Designing a minibinder against the flagellar secretion chaperone FliS

The surface of FliS covered by the binder combined a loop near the N terminus with neighboring helices, where a hydrophobic patch lay among charged and polar side chains.

The target sequence was: MSTSVIVNTHTETTTHHNPETITPYQVITLLLDGALERIDQAINHLSDGDIDEAAILVQKAVGIVGGLRESLNLSEGGEIADNLDALYEYIMSRLESISDDEPLIILAEVKNLLQEVYNGWDGISTSIK

The 93-residue starting binder was: SMSFSLEEIKSGLREIRRLLREGKIEEAIKIYRKYDDGNGLLIIALASYIDDVDPELQLKFLKKLLEEGGLSEKEKKKIREFIEELEEEIKRR

This is the structural model for those sequences.
């Protein structure tokens, strides 16, 4: 049991870390980086006319975003987690319907959304206010 | 160490990828075991790191991992899902 200065802080006496080999935060960071990489690769393949390779990469990106959703389920919930889950669901839906619309437009949209999540997530990890 | 840094986890996942590319399945399993906490998070992260490895090597690794035991039901479920996806991918080739 981790013990804090309980006499001095009435609201933080139970904050102890339950150590795990890997945390949801760490998984989210790894998965965001991997998803962005697959999206960039798919964009490059589409630009080169490699439609089949791009389709494979899009499906891998869908799987990675699914992993992002699973990581939220393994963390404590809350409004931020609900908002992220809704965004991930939107992203998966856009990617899964990519053949129904302009694929490069959809990939650019998804890239921008995932980049914003990554930037916000990385900022949290490097600074605490 | 119960709490790994992000860089330690990345290094471990990259090492698993390197070992799998070299066909060193048992060594890759040792690295997986070092970080495994039984809740299924590691296998999700690993899938992202090894998805460009030869599907046959990925499959060999996952099947061997299941055979050796010591996995939680969450891990087994996820590993079986990845195995199914890989087998479908191989059949499409």
């Amino acid at each position: 049991m981790s013990t804090s200065v309980i006499v001095n802080t009435h609201t933080e006496t139970t904050t102890h870390h339950n150590p795990e080999t890997i945390t949801p935060y760490q998984v989210i960071t790894l998965l965001l980086d991997g998803a962005l990489e697959r999206i960039d690769q798919a964009i490059n393949h589409l630009s080169d006319g490699d439609i089949d390779e791009a389709a494979i990469l899009v499906q891998k990106a869908v799987g990675i975003v699914g992993g992002l959703r699973e990581s939220l389920n393994l963390s404590e919930g809350g409004e931020i987690a609900d908002n992220l889950d809704a965004l991930y669901e939107y992203i998966m839906s856009r990617l899964e319907s990519i053949s129904d619309d302009e694929p490069l437009i959809i990939l650019a949209e998804v890239k921008n959304l995932l980049q914003e999540v990554y930037n916000g997530w990385d900022g949290i990890s490097t600074s605490i206010k | 160490s119960m709490s790994f840094s992000l860089e330690e986890i990345k290094s471990g996942l990259r090492e698993i990828r390197r070992l799998l590319r070299e066909g060193k399945i048992e060594e890759a399993i040792k690295i997986y075991r070092k970080y495994d906490d039984g809740n299924g998070l590691l296998i999700i992260a690993l899938a992202s790191y090894i998805d460009d490895v030869d599907p046959e090597l990925q499959l060999k690794f996952l099947k061997k991992l299941l055979e050796e035991g010591g996995l939680s039901e969450k891990e087994k479920k996820k590993i079986r899902e990845f195995i199914e996806e890989l087998e479908e991918e191989i059949k499409r080739r």

All structures and outcomes here were computed rather than measured, with each effect judged by comparing the scores of predicted interfaces.

At the start, the binder's Leu6, Ile9 and Lys10 in helix 1 and Leu41, Leu42, Ile44 and Tyr49 in helix 3 covered target residues including Ile22, Val27, Leu30 and Leu31. Binder Asp51 and Lys78 formed salt bridges with target Arg38 and Glu70, respectively. Each round changed the working design, the best binder up to that point, and every substitution below is in the binder.

Round 1 changed Lys10 to Leu, Tyr49 to Ile and Lys78 to Leu, and predicted affinity was lower. Leu10 still lay against target Leu30, but the shorter Ile49 lost its hold on that residue. In helix 5, Leu78 touched target Glu70 without being able to form a salt bridge. Either loss could have contributed, and the starting design was retained.

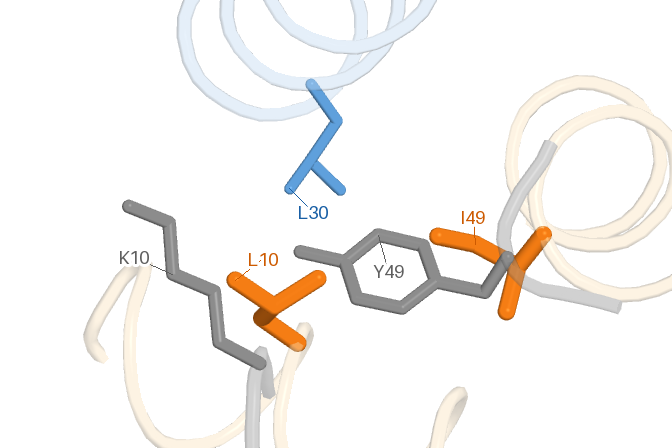
Lys10 to Leu and Tyr49 to Ile beside target Leu30, with old side chains in gray, new ones in orange and target residues in blue. These views use one predicted model apiece and draw its polar contacts as dashes; the description keeps to bonds found in a majority of the models.

Round 2 combined Phe4 to Tyr, Leu42 to Phe and Ile44 to Leu, giving a better predicted binder. Tyr4, in the opening loop, added target Glu20 to its contact with Thr21. Phe42 presented an aromatic ring to target Ile22, while Leu44 traded target Leu31 and Gly67 for Ser71 and stayed against Glu70. Fuller coverage of the target's loop may have helped, though no substitution was isolated. All three entered the working design.

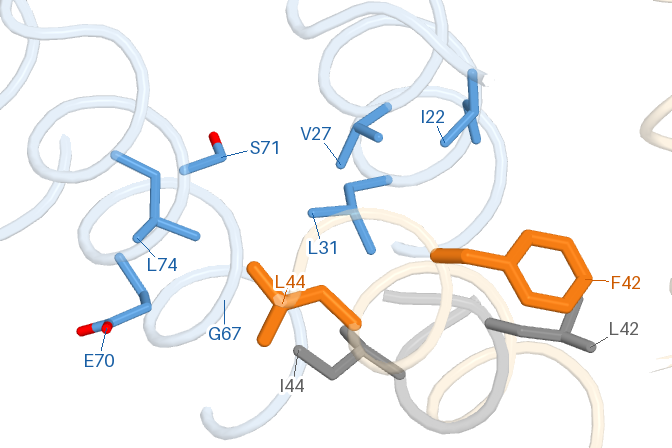
Ile44 to Leu and Leu42 to Phe, with target Ile22, Val27, Leu31, Gly67, Glu70, Ser71 and Leu74.

In round 3, Asp51 to Asn alone was expected to enhance affinity. This residue, in the loop after helix 3, exchanged its salt bridge to target Arg38 for a hydrogen bond and also bonded to the backbone of target Lys60. Elsewhere, binder Arg17 gained a salt bridge to target Glu37. A neutral amide can both donate and accept hydrogen bonds, which may have suited this site better than a charge. Asn51 was carried forward.

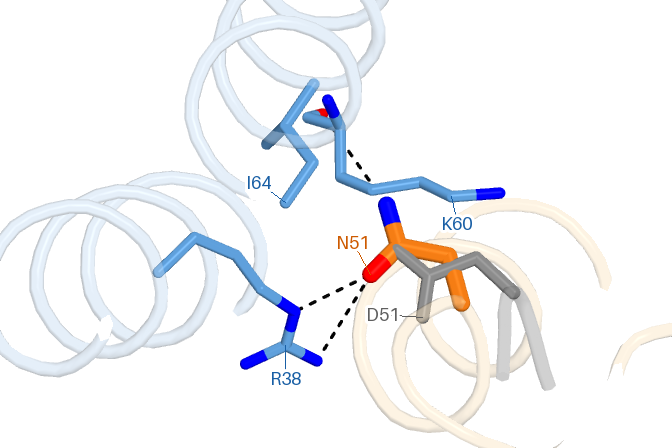
Asp51 to Asn, with target Arg38, Lys60 and Ile64.

Round 4 changed Ser48 to Asn, and predicted affinity was much lower. This helix 3 position kept its backbone hydrogen bond to target Arg38 and its contact with Ile64, and now reached Leu31 too. The likely cost was crowding a larger polar group against hydrophobic side chains. Ser48 stayed.

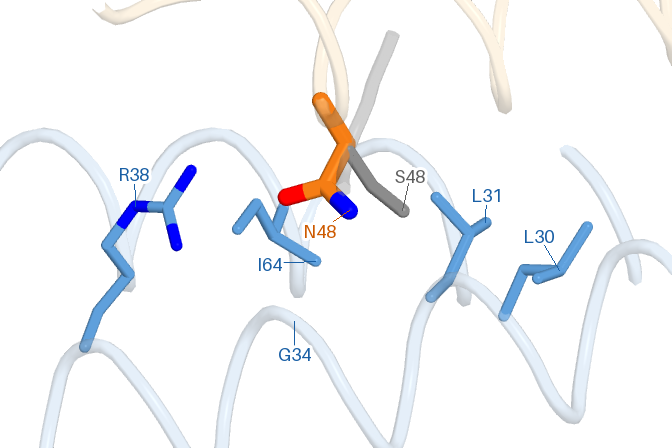
Ser48 to Asn amid target Leu30, Leu31, Gly34, Arg38 and Ile64.

Round 5, Glu85 to Ile, was inferior by the score and was not adopted. Neither side chain at this helix 5 position made steady contact with the target, so the contacts left the result unexplained.

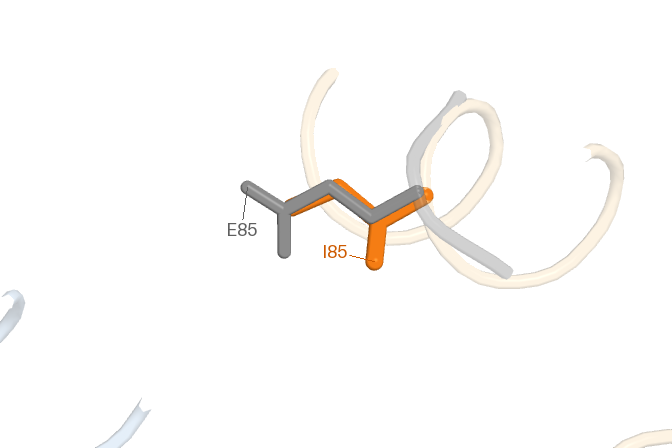
Glu85 to Ile, with no target residue near enough to be drawn.

Round 6 joined Ile43 to Phe, Phe82 to Tyr and Glu85 to Ile, producing a far poorer predicted binder. None of these positions, in helices 3 and 5, engaged the target steadily before or after. Binder Tyr4 gained a backbone hydrogen bond to target Thr21 and binder Leu6 left target Gln26, but neither change clearly explained so large a drop. The set was discarded.

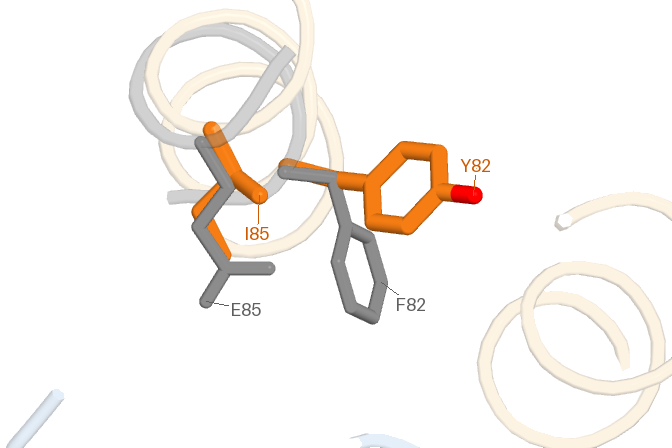
Phe82 to Tyr and Glu85 to Ile, with no target residue within drawing range.

The substitutions of round 7 were Met2 to Tyr, Tyr4 to Ser, Tyr35 to Trp and Gly70 to His, together expected to reduce affinity. Tyr2 lost a faint contact with target Asn18, and the small Ser4 only grazed target Pro19, Thr21 and Gln26. Trp35 in helix 2 and His70 in a loop lost backbone hydrogen bonds to target Thr21 and His17, respectively. A looser grip on the target's loop was the probable cause, and none was kept.

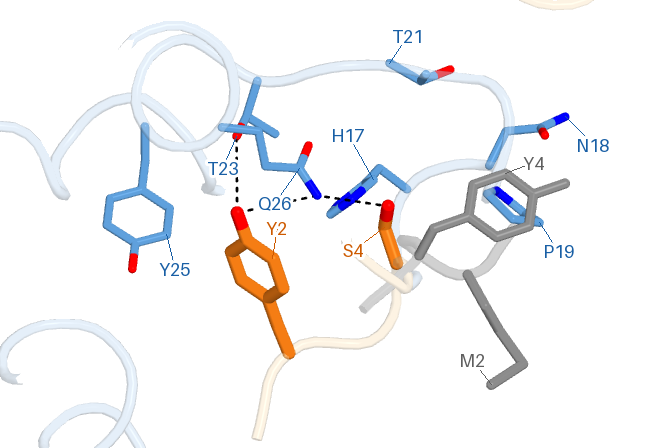
Tyr4 to Ser and Met2 to Tyr along target His17, Asn18, Pro19, Thr21, Thr23, Tyr25 and Gln26.

Round 8 brought Tyr35 to Arg, Asp36 to Glu, Asp52 to Gly and Lys78 to Asp, and was far inferior by the score. The complex could not be modelled with confidence. Previously, Tyr35 and Asp36 had hydrogen bonded to the target's loop, while Asp52 and Lys78 had paired with target Arg38 and Glu70. Removing both charge partners, and putting an acid where one had faced a glutamate, plausibly contributed. The working design stood.

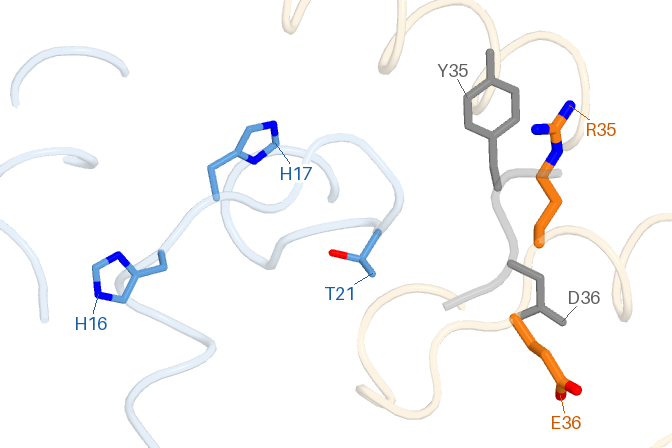
Asp36 to Glu and Tyr35 to Arg, with target His16, His17 and Thr21.

With Leu6 to Ile, Ile50 to Phe and Asp52 to Phe in round 9, predicted affinity fell sharply. Ile6 preserved the contacts with target Gln26, Thr29 and Leu30, and Phe50 lost only a marginal one with Arg38. Phe52, in the loop after helix 3, gave up both the salt bridge to target Arg38 and a hydrogen bond to Gln41, making it the main suspect. All three were dropped.

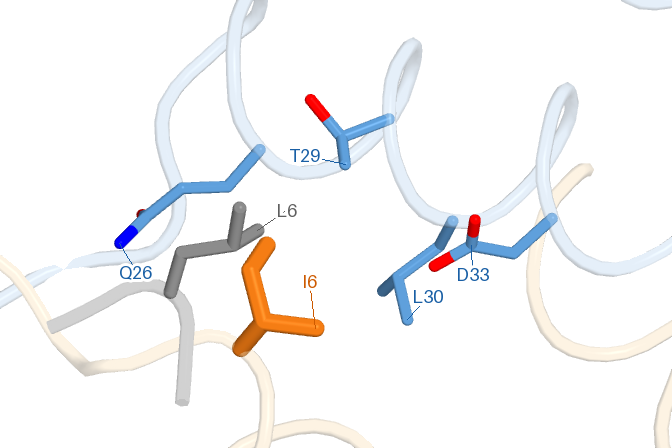
Leu6 to Ile beside target Gln26, Thr29, Leu30 and Asp33.

Round 10 introduced Tyr4 to Glu, Gly38 to Glu, Leu44 to Ala and Tyr49 to Asn, yielding a much poorer predicted binder. The pose shifted, and neither new glutamate held the target. Ala44 scarcely reached target Leu31, where leucine had covered both it and Val27. Asn49 lost the tyrosine's contact with target Leu30 and its hydrogen bond to Asp33. The loss of nonpolar bulk probably mattered, and the variant was set aside.

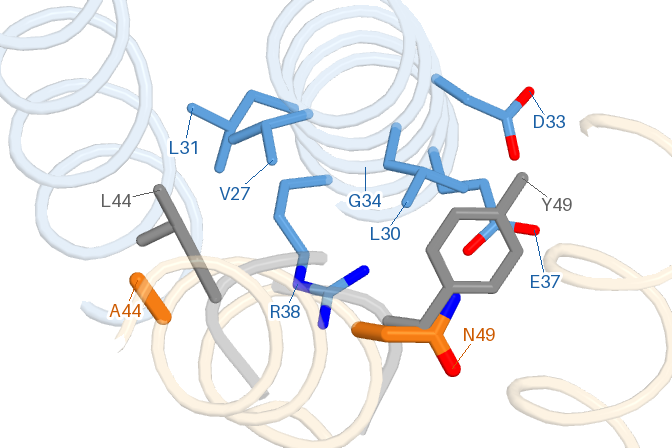
Tyr49 to Asn and Leu44 to Ala, with target Val27, Leu30, Leu31, Asp33, Gly34, Glu37 and Arg38.

In round 11, Arg17 to Lys, Asp37 to Thr, Phe42 to His and Asn51 to Ile were expected to reduce affinity greatly. No reliable binding arrangement emerged, so the new contacts could not be read. Arg17 had paired with target Glu37, and Asp37 and Phe42 had rested on target Ile22. Histidine is a more polar partner for that isoleucine, and the side chain of Ile51 could not reproduce the hydrogen bonds of Asn51. Either may have hurt, and nothing was carried forward.

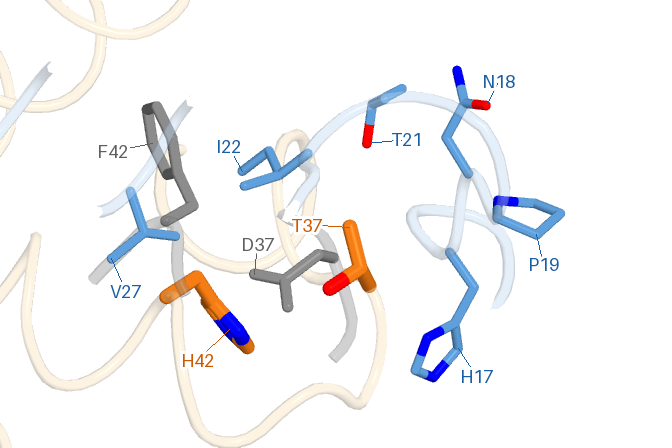
Asp37 to Thr and Phe42 to His, with target His17, Asn18, Pro19, Thr21, Ile22 and Val27.

Round 12 made Ser3 to Asn, Lys34 to His, Leu44 to Val and Asp52 to Pro, and the result was far inferior by the score. The first two altered only glancing contacts around the target's loop. The shorter Val44 kept target Leu31 but lost Val27, while Pro52 touched target Arg38 without the salt bridge or the bond to Gln41. These latter losses seemed the likelier causes, and the set was rejected.

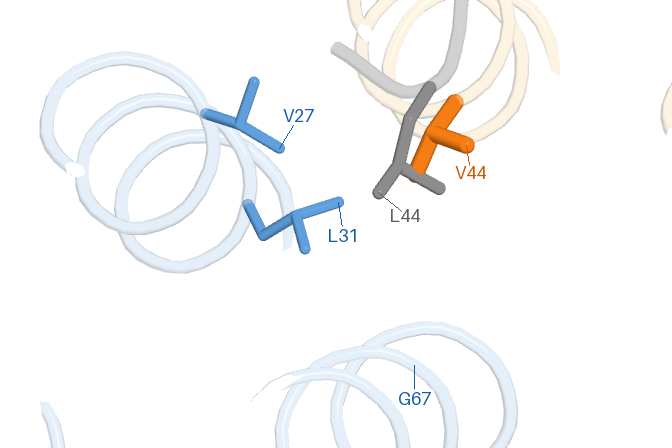
Leu44 to Val beside target Val27, Leu31 and Gly67.

Round 13 changed only Asp52 to Glu, and predicted affinity was far lower. Despite having the same charge, Glu52 merely brushed target Arg38 and no longer bonded to Gln41. Binder Arg17 also lost its salt bridge to target Glu37. The site apparently required the shorter reach of aspartate as well as its charge, so Asp52 remained.

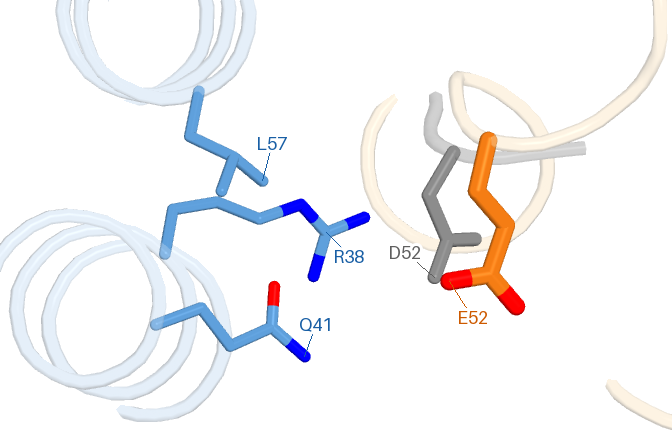
Asp52 to Glu, with target Arg38, Gln41 and Leu57.

Round 14 combined Gly12 to Ile, Ile43 to Phe, Lys78 to Arg and Glu85 to Ile, and gave a better predicted binder. The pose shifted. Arg78 kept the salt bridge to target Glu70 and added a hydrogen bond to the backbone of Gly66, as its branched guanidinium group allows. Ile85 now lay against target Gln59 and Lys60, Ile12 in helix 1 grazed target Ile22, and Phe43 made no steady contact. Since Ile85 had been unfavorable alone and alongside Phe43 in round 6, any benefit from it probably depended on the new pose. All four joined the working design.

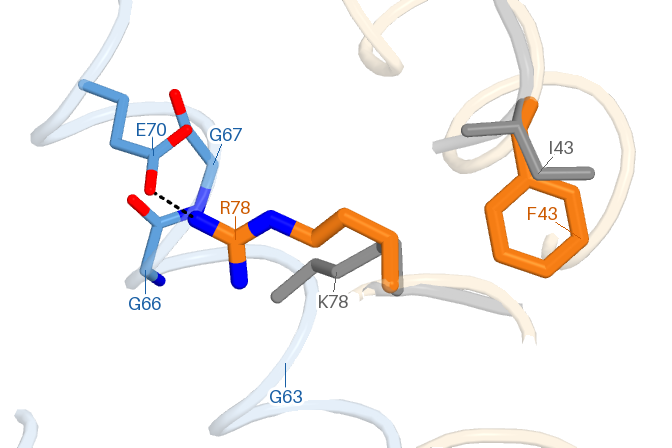
Lys78 to Arg and Ile43 to Phe, with the old binder laid onto the new pose near target Gly63, Gly66, Gly67 and Glu70.

In round 15, Tyr4 to Arg, Lys10 to Val and Ile85 to Leu were expected to reduce affinity substantially. Arg4 bonded to the backbone of target Pro19 and Glu20, but lost the packing on Pro19 and the backbone bond to Gln26. Val10 hardly reached target Leu30, whereas Leu85 kept its partners. Binder Arg78 also lost its salt bridge to target Glu70. The new bonds apparently failed to offset these losses, and the working design was unchanged.

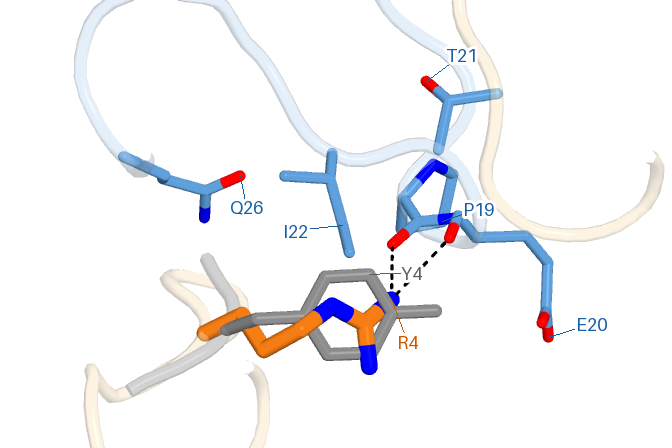
Tyr4 to Arg, with target Pro19, Glu20, Thr21, Ile22 and Gln26.

Round 16, Ile9 to Val, left predicted affinity about the same. The smaller helix 1 residue held target Ile22 and Leu30 but released Gln26, which binder Met2 and Tyr4 now packed against, perhaps compensating. Ile9 was retained.

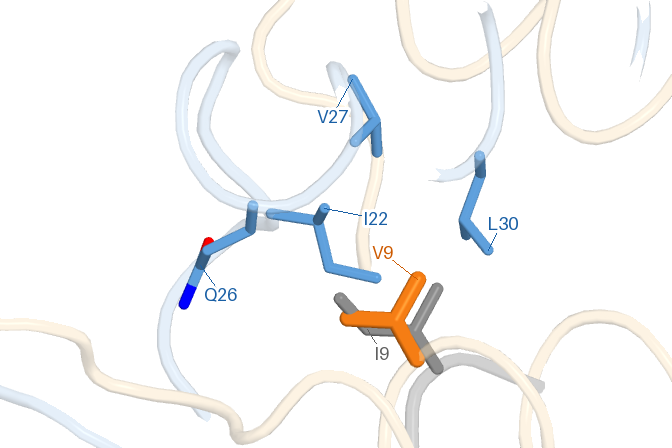
Ile9 to Val, with target Ile22, Gln26, Val27 and Leu30.

The best design overall came from round 14 and included the substitutions of rounds 2 and 3. It was a far better predicted binder than the start, with a confidently modelled interface.

Its sequence was: SMSYSLEEIKSILREIRRLLREGKIEEAIKIYRKYDDGNGLFFLALASYINDVDPELQLKFLKKLLEEGGLSEKEKKRIREFIEILEEEIKRR

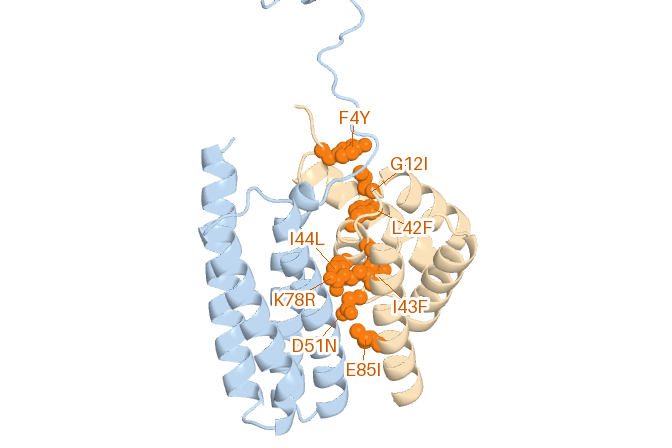
The final complex, with the target in pale blue, the binder in pale orange and side chains that differ from the start as orange spheres.

The predictions favored nonpolar coverage of target Ile22, Pro24, Val27, Leu30 and Leu31, supplied by binder Tyr4, Leu6, Ile9, Leu41, Phe42, Ala45 and the long side chain of Lys10. Valine was tolerated at position 9. Designs that lost the aromatic ring at 4 or 49, or shortened Leu44, fared worse, though always with other changes present.

Around target Arg38, the predictions favored precise polar fits: a small serine at binder position 48, a neutral asparagine at 51 and, at least before the final pose shift, aspartate at 52. Single substitutions supported all three, and argued particularly against Asn48 and Glu52. In helix 5, the favored designs kept a positive residue at 78 facing target Glu70, and the final pose set binder Phe82, Ile85 and Glu89 against target Lys60. The predictions argued against giving up those polar anchors, or adding hydrophobic side chains where the pose left them out of the target's reach.